# Nanobody variants against a Chryseobacterium DUF3887 protein

The target was a DUF3887 domain-containing protein from Chryseobacterium.

Target sequence: MEFLKFLEKLKISDFAGARNILAERIKVSATDDVLKTLAGSIHLDKNIEIFMTGFQITDNGNQYPMVQFKYTDDISPPKEVISVLFDENGNILGIKPMKQLN

Starting nanobody, numbered sequentially along the chain: QVQLVESGGALVQPGGSLRLSCAASGFTFSISVMRWYRQAPGKEREWVAAINVKGDLTTYEDSVKGRFTISRDDARNTVYLQMNSLKPEDTAVYYCAAQRVPTGPGIPYSEDYQHWGQGTQVTVSS

Here is the predicted structure of the unmutated complex.
Amino acid sequence: MEFLKFLEKLKISDFAGARNILAERIKVSATDDVLKTLAGSIHLDKNIEIFMTGFQITDNGNQYPMVQFKYTDDISPPKEVISVLFDENGNILGIKPMKQLN
Amino acid sequence: QVQLVESGGALVQPGGSLRLSCAASGFTFSISVMRWYRQAPGKEREWVAAINVKGDLTTYEDSVKGRFTISRDDARNTVYLQMNSLKPEDTAVYYCAAQRVPTGPGIPYSEDYQHWGQGTQVTVSS
């Protein structure tokens, strides 16, 4: 899975390698500073699992597969999720860590 | 008020060149990712090229790679698309788009938080 490969690159601070896994049209948004901030905002030392799957409609009306991941040791419903958008070829189009404020 | 105004579209012969411009106002250009899109009749709008806020990272859709060059001039609040070796399949309305990057961690979708211009017509025909 491309998202697991992406996380492994972040874990070793291989930001160029992490960027290369992303879809071409979002690589310009994934500077080293953005990737460092993302790495600091998630728990790279924890295992993740799929929590929810669906589709995201973007602002221009396109529909893309979306997967939400949760940490395996989180509660139900989870306090934290990571939403990942994919294109039709499985390339990563976006990554949004989200915290639930229940 | 955000404005993006494309210009430079024309009718050209195959193999020709054009330079598109997109003048921006009403937002902070220097902190925006800029992209070009195009839409041919009866087709979905497709991404063509992107340039990051600093201008040191550019990416291109495969069919234009090596023929098109995106650039930016922050002093003039303008993004450009140099199009060389034009082909009939490049015929489309070309749109520039500005993406203001939201605060917070993550990598936003290319199509979230974008502002669009009205477009400029490029026609490549013999």

Every structure and outcome here was a computed prediction, and none was measured in a lab.

## CDR3 and the target's strands

The first design made the replacement D112E in CDR3. The aspartate had formed a salt bridge with target K96 while sitting close to another negative charge, target D59. The modelled interaction got stronger, and this design became the current lead. E112 kept the salt bridge without the close approach to D59, so the longer side chain probably reached the lysine with less repulsion. Binder Y109 also shifted toward target T58 and L93.

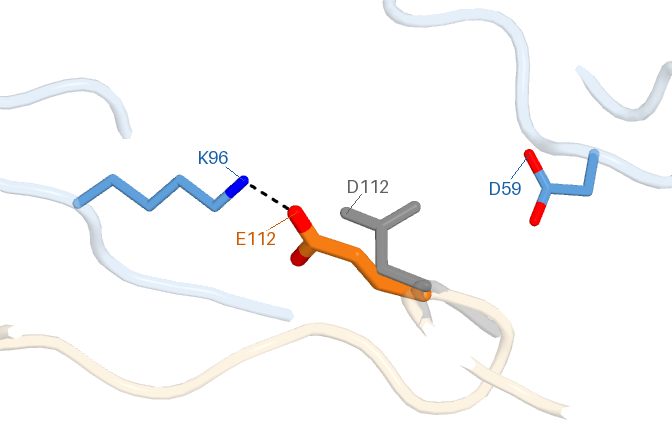
D112E beside target D59 and K96, with the old side chain in gray, the new one in orange and target residues in blue. Each close-up shows one of several predicted models, with close polar atoms joined by dashes; some don't hold up in repeat predictions, and the text doesn't count them.

Y109W changed a tyrosine that lay against target T58, L85 and L93. Predicted affinity stayed about level, and the tyrosine was kept. The tryptophan spread across target Q56, M66, S83, L85, G94 and K96, and binder E111 gained a salt bridge with target R25. This surface apparently had room for a larger ring, but covering more of it brought no clear benefit.

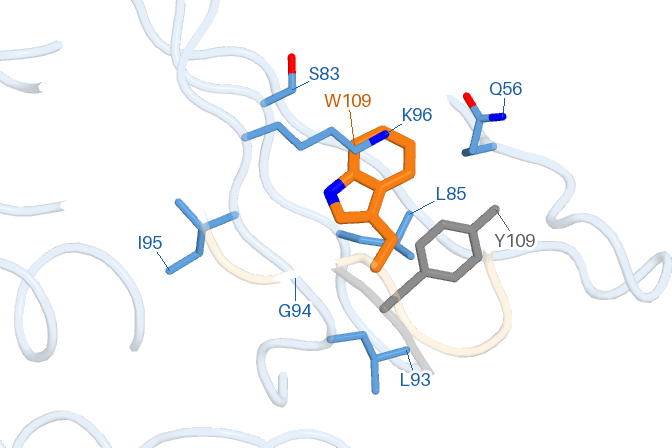
Y109W with target Q56, S83, L85, L93, G94 and K96.

Next came I107Y. The isoleucine had nestled against target L22, I26 and L38, with its backbone hydrogen-bonded to that of target I95. The design was predicted to bind much more weakly and was dropped. The nanobody could not be placed reliably, so there were no new contacts to interpret. A long ring with a polar tip may have fitted poorly among these aliphatic side chains.

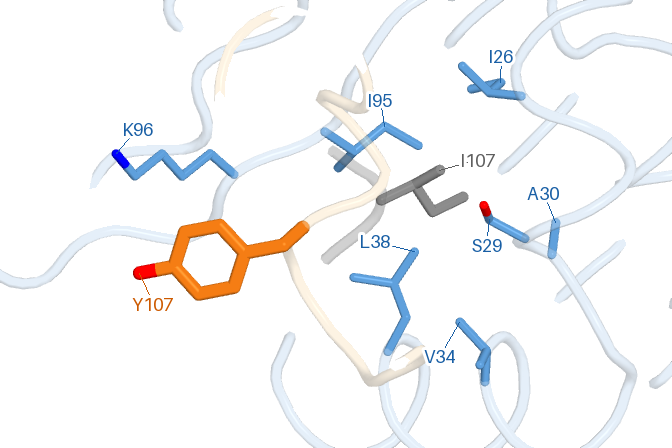
I107Y with target I26, A30, V34, L38 and I95.

E111W and E112Q together removed neighbouring negative charges. E111 had only grazed target R25, T58, D59, N60 and Y64, whereas E112 held the salt bridge to target K96. The pair underperformed the current lead in silico. W111 rested on target T58, D59 and L85, but Q112 made no lasting contact, and binder S110 lost its hydrogen bond to target R25. The lost polar interactions plausibly outweighed the added packing, although neither replacement was tested alone.

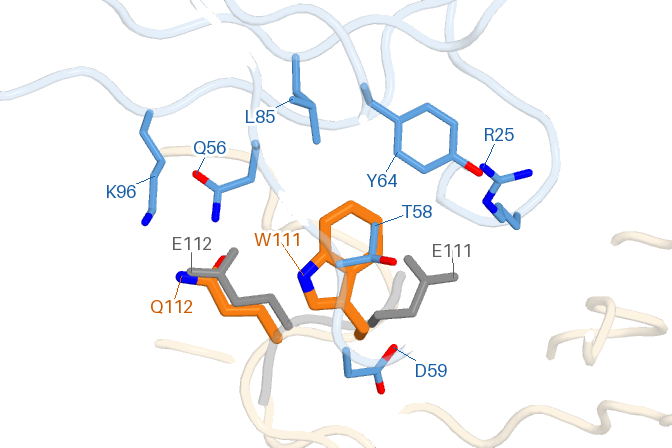
E111W and E112Q with target R25, T58, D59, L85 and K96.

## CDR1, CDR2 and the helix around target V28

In CDR2, T59Y replaced a threonine that hydrogen-bonded to the backbone of target E24. Predicted binding was essentially unchanged, so the current lead stood. The ring lay along target E24, K27 and V28, and binder K65 gained a salt bridge with E24. However, the threonine's hydrogen bond disappeared and binder L57 came away from V28, suggesting that gains and losses roughly cancelled.

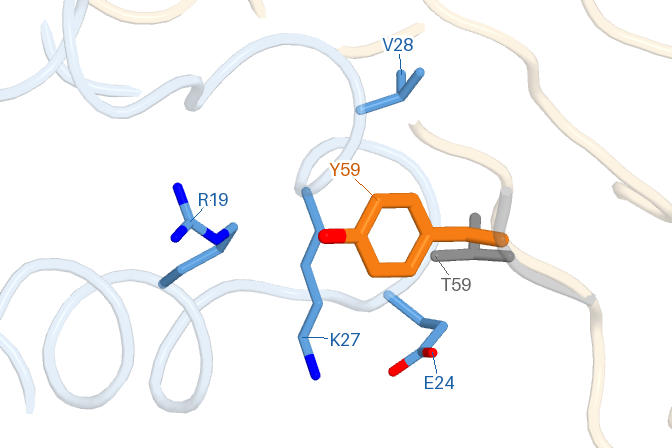
T59Y with target R19, E24, K27 and V28.

R35N in CDR1 was combined with N52A in CDR2. R35 had donated a hydrogen bond to the backbone of target R25, and N52 had leaned on target V28. Predicted affinity rose, and both replacements entered the current lead. N35 had no consistent partner, A52 still touched V28, and binder P108 settled against target S29. A methyl group may have suited the hydrophobic valine better than a polar amide did, but CDR3 contacts also rearranged, and the credit could not be assigned to either replacement.

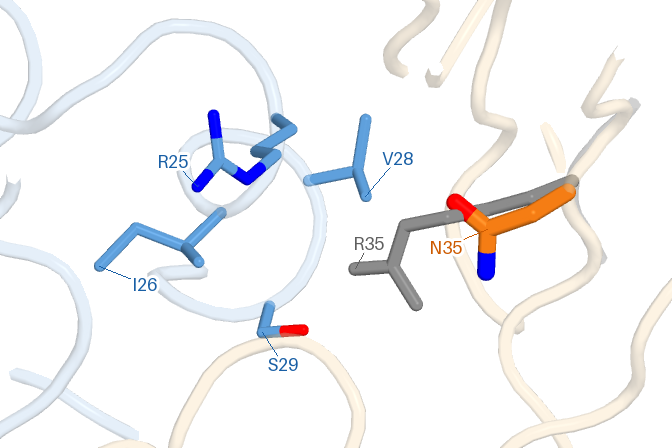
R35N with target R25, I26, V28 and S29.

Another design paired A50L with Y113T. A50 had sat directly against target V28, while Y113 only brushed target D59 and K96. The modelled interaction got far weaker, and neither replacement was kept. No dependable binding arrangement emerged. Leucine may have crowded the valine, or the loss of Y113 may have unsettled CDR3, but contacts could not distinguish these explanations.

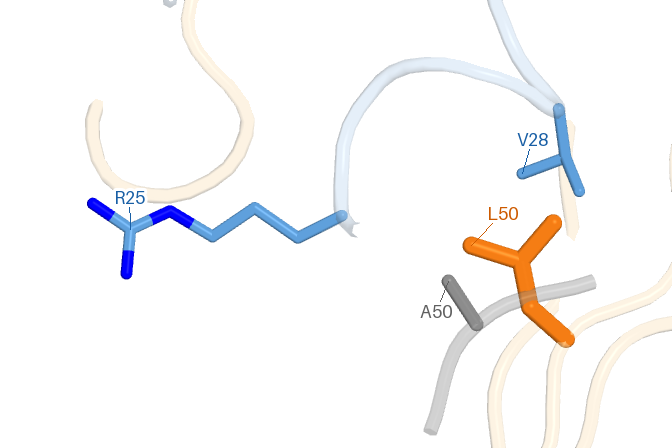
A50L with target R25 and V28.

## Around target K96, D59 and R25

V33P was tried with E112D, which restored the starting aspartate. V33 had made glancing contact with target V28 and S29, and E112 was paired with target K96. Predicted affinity fell sharply relative to the current lead. P33 touched the target as lightly as valine had. D112 hydrogen-bonded to target Q56, but lost the salt bridge and again sat near target D59. That agreed with the earlier preference for glutamate, though proline may also have strained the CDR1 backbone.

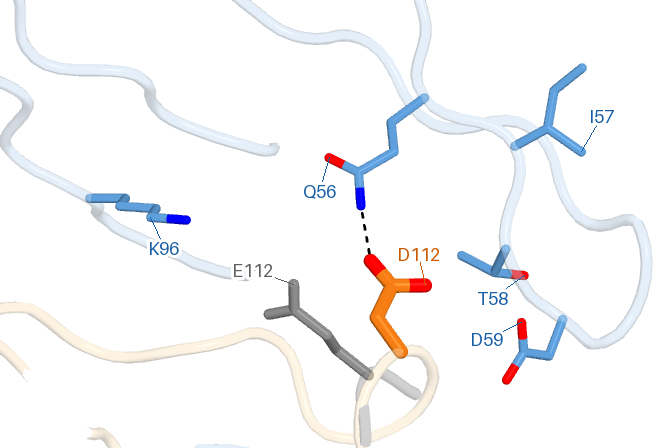
E112D with target Q56, T58, D59 and K96.

Y109T and Y113F altered both CDR3 tyrosines. In the current lead, Y109 covered target Q56, L85, G94 and K96, while Y113 skimmed target D59 and K96. The combination was predicted to impair binding and was set aside. T109 reached only target L85 and L93, and F113 made a hydrogen bond to D59 involving the backbone. Binder S110 also lost its backbone pairing with L93. Since tryptophan had been tolerated at 109, losing the aromatic surface there was a plausible cause.

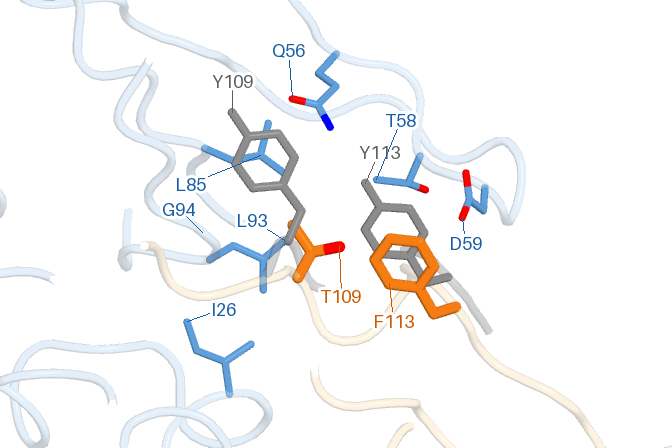
Y109T and Y113F with target Q56, D59, L85, L93 and G94.

N35R brought back the starting arginine, alongside S110D. N35 had lacked a regular partner. S110 had hydrogen-bonded to target R25 and lain against target L93, pairing backbone to backbone. This design was predicted to bind more tightly and became the current lead.

R35 regained its hydrogen bond to the backbone of target R25, while D110 gave up the L93 contacts and formed a salt bridge with the R25 side chain. Binder E111 also picked up a hydrogen bond to target N60. Holding the target arginine by both its backbone and its charge probably helped, though the share due to each replacement was unresolved.

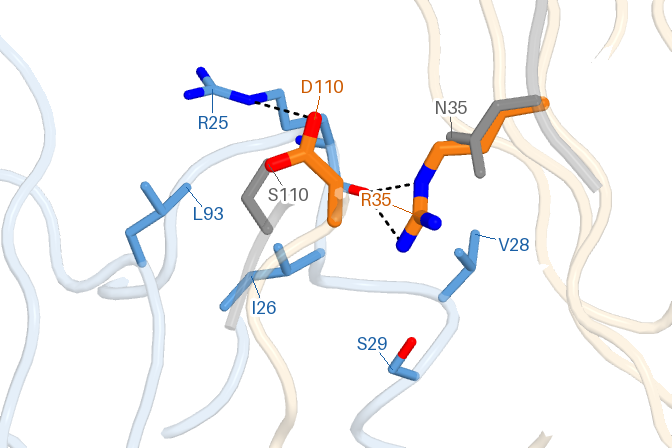
S110D and N35R with target R25, I26, S29 and L93.

## The middle of CDR3

K54Y accompanied E111I. K54 had no persistent target contact, but E111 now hydrogen-bonded to target T58, N60 and N62. The design underperformed the current lead by a wide margin in silico. Y54 also stayed clear of the target, and I111 merely rested against target T58. An isoleucine side chain cannot form hydrogen bonds, so the loss of this polar network was the likelier explanation.

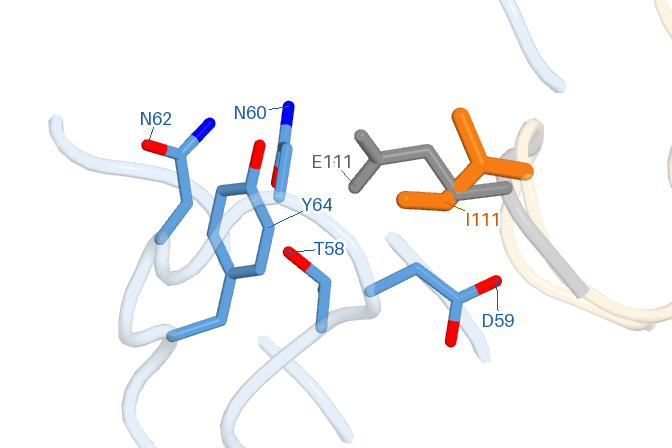
E111I with target T58, D59, N60, N62 and Y64.

I107F and P108Y placed aromatic rings side by side. I107 had contacted target L22, A30 and L38, while P108 lightly met target I26, S29 and L93. Predicted binding became much weaker, and the pair was discarded. F107 kept the backbone hydrogen bond to target I95 and touched a broader patch, though no longer L38. Y108 took over target L85 and its surroundings, while binder Y109 moved toward target R25, I26 and Y64. Extra bulk and the loss of proline's rigidity may have forced a less favorable loop shape.

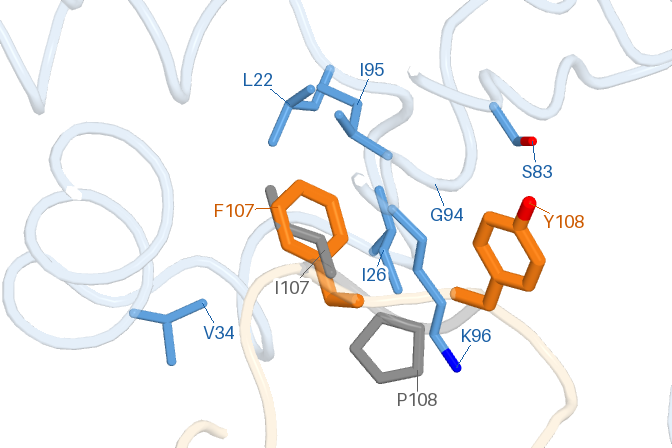
I107F and P108Y with target L22, I26, V34, G94, I95 and K96.

## CDR2 and CDR3 side chains

I51W enlarged a CDR2 residue that had only fleeting contact with target V28. On its own, it was predicted to impair binding severely, so isoleucine stayed. W51 found no stable target partner, binder T59 lost contact with target K27, and binder I107 gained contact with target F6. These modest changes did not explain so large an effect. The tryptophan may have disturbed the nanobody's own packing beneath CDR2.

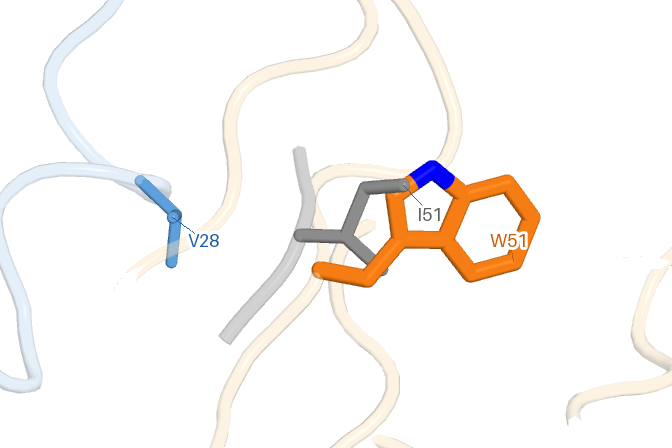
I51W with target V28.

K54S and T59N both lay in CDR2. K54 had no regular contact, while T59 hydrogen-bonded to the backbone of target E24 and touched target K27. The design performed about the same in silico, leaving the current lead in place. S54 remained unengaged. N59 preserved the backbone bond and also hydrogen-bonded to E24 itself, but left K27. As with tyrosine earlier, position 59 seemed able to exchange contacts at little cost.

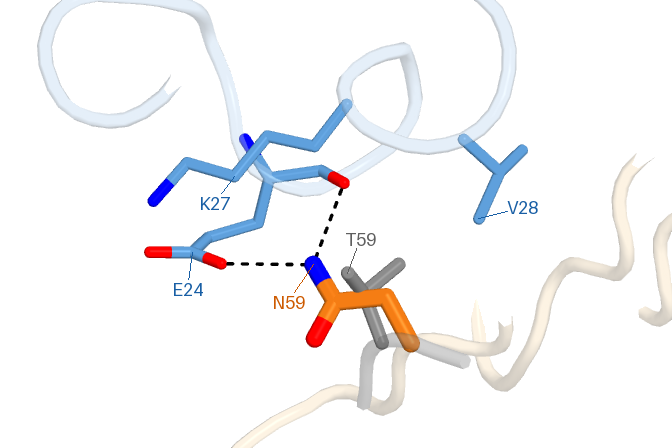
T59N with target E24, K27 and V28.

I51V was coupled with D110W. I51 had been marginally in touch with target V28, and D110 carried the salt bridge to target R25. Predicted affinity fell far below that of the current lead. V51 remained peripheral, while W110 lay against target R25, I26, Y64 and L93 and paired with the L93 backbone. Binder T59 lost its hold on target E24 and K27. Aromatic packing probably made a poor substitute for the charge pair, although V51 could have contributed.

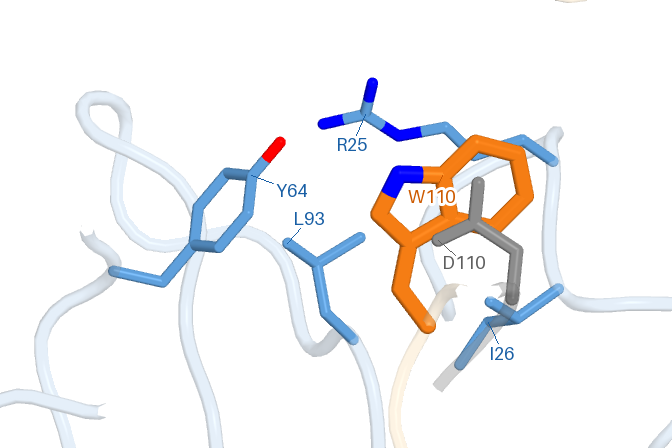
D110W with target R25, I26, Y64 and L93.

Another design carried I51W with G106W. I51 had grazed target V28, and G106 had passed lightly over target V34, L38, I95 and P97. The modelled interaction got much weaker, and neither was retained. W51 had no settled contact, W106 leaned on target K96, and binder I107 lost target L22. Bulk at 106 may have nudged the loop, but I51W alone had already caused a large predicted loss, so the glycine's importance remained uncertain.

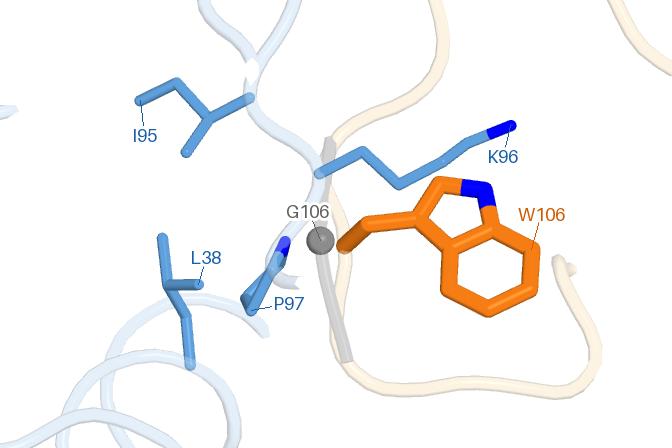
G106W with target L38, I95, K96 and P97.

T58I changed the binder's own T58, which scarcely reached target V28, and D110N neutralized the partner of target R25. The design was predicted to bind far more weakly than the current lead. I58 stayed at the margin, and N110 still touched and hydrogen-bonded to R25, without a salt bridge. Because asparagine is nearly the same size as aspartate, this pointed to the value of the charge, with the caveat that T58I came along.

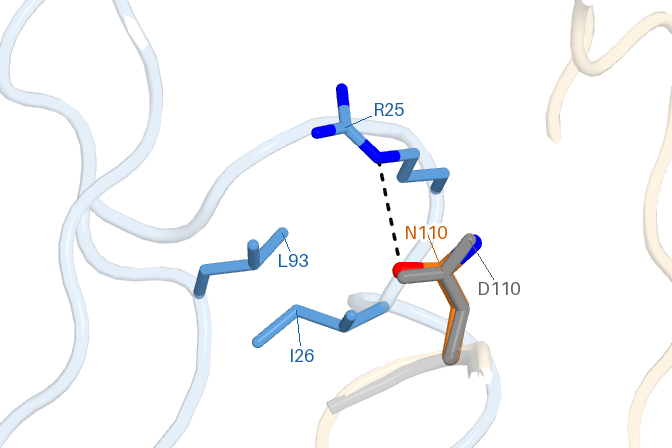
D110N with target R25, I26 and L93.

## Beside target V28 and S29

R35Q and Q99S shortened two side chains. R35 had bonded to the backbone of target R25, and Q99 had just brushed target S29. Predicted affinity fell steeply, and the current lead was kept. Q35 hardly reached R25, and S99 had no lasting contact, although binder E111 gained a salt bridge with R25. The missing backbone bond may have mattered, but the earlier design carrying R35N had improved in silico without it, so Q99S could also have been responsible.

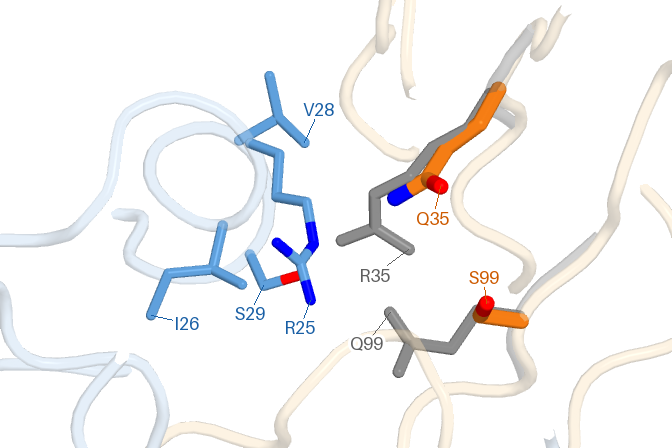
R35Q and Q99S with target R25, I26, V28 and S29.

L57D was also combined with Q99S. L57 had rested on target V28, with Q99 at the edge of target S29. This pair greatly underperformed in silico and was not adopted. D57 still touched V28 and S99 was disengaged, while binder A50 lost V28 and binder T59 lost target K27. A carboxylate was probably a poor neighbour for valine. Still, both designs containing Q99S fared very poorly, leaving open a structural role for the glutamine.

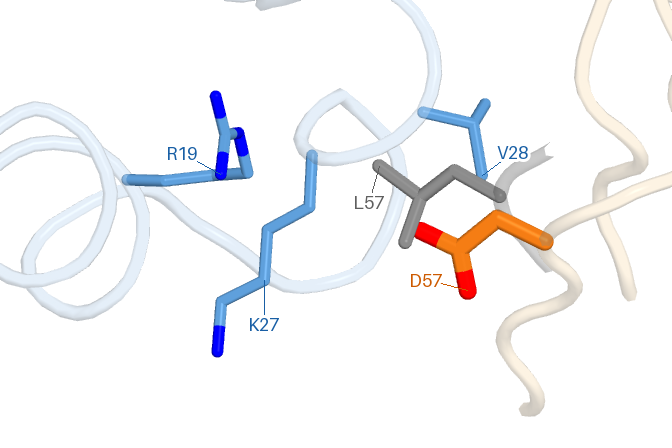
L57D with target R19, K27 and V28.

## The interface as a whole

The best design overall was the one produced by N35R and S110D. It differed from the start by N52A, S110D and D112E, and was predicted to bind far more tightly, with a confidently modelled interface.

Final sequence: QVQLVESGGALVQPGGSLRLSCAASGFTFSISVMRWYRQAPGKEREWVAAIAVKGDLTTYEDSVKGRFTISRDDARNTVYLQMNSLKPEDTAVYYCAAQRVPTGPGIPYDEEYQHWGQGTQVTVSS

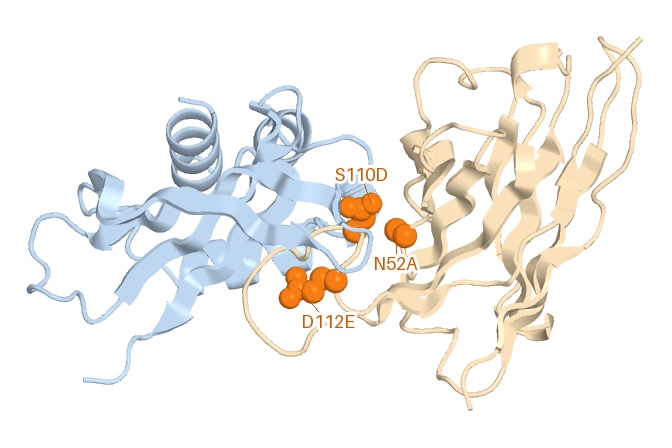
The final complex, with the target in pale blue, the binder in pale orange and side chains that differ from the start as orange spheres.

The predictions favored an acidic stretch in CDR3 with a partner for each side chain: D110 for target R25, E111 for target T58, N60 and N62, and E112 for target K96. Glutamate over aspartate at 112 was the only gain isolated by a single replacement. Beside that stretch, they favored isoleucine at 107, against target L22, A30 and L38 and backbone-paired with target I95, and an aromatic ring at 109 over target L85. Binder P105 and W47 added packing but were never varied.

Around target V28, the preferred surface was nonpolar, with small A50 and A52 next to L57. Binder R35 and T59 bonded to the backbones of target R25 and E24 respectively, and position 59 also accepted tyrosine or asparagine.

The clearest things to avoid, according to the predictions, were tyrosine at 107 and tryptophan at 51. Paired replacements also argued against removing the charges at 110 to 112, enlarging 50 or 108, putting proline at 33 or an acid at 57, and shortening Q99. Larger rings often touched more of this target, but no design that added one raised predicted affinity.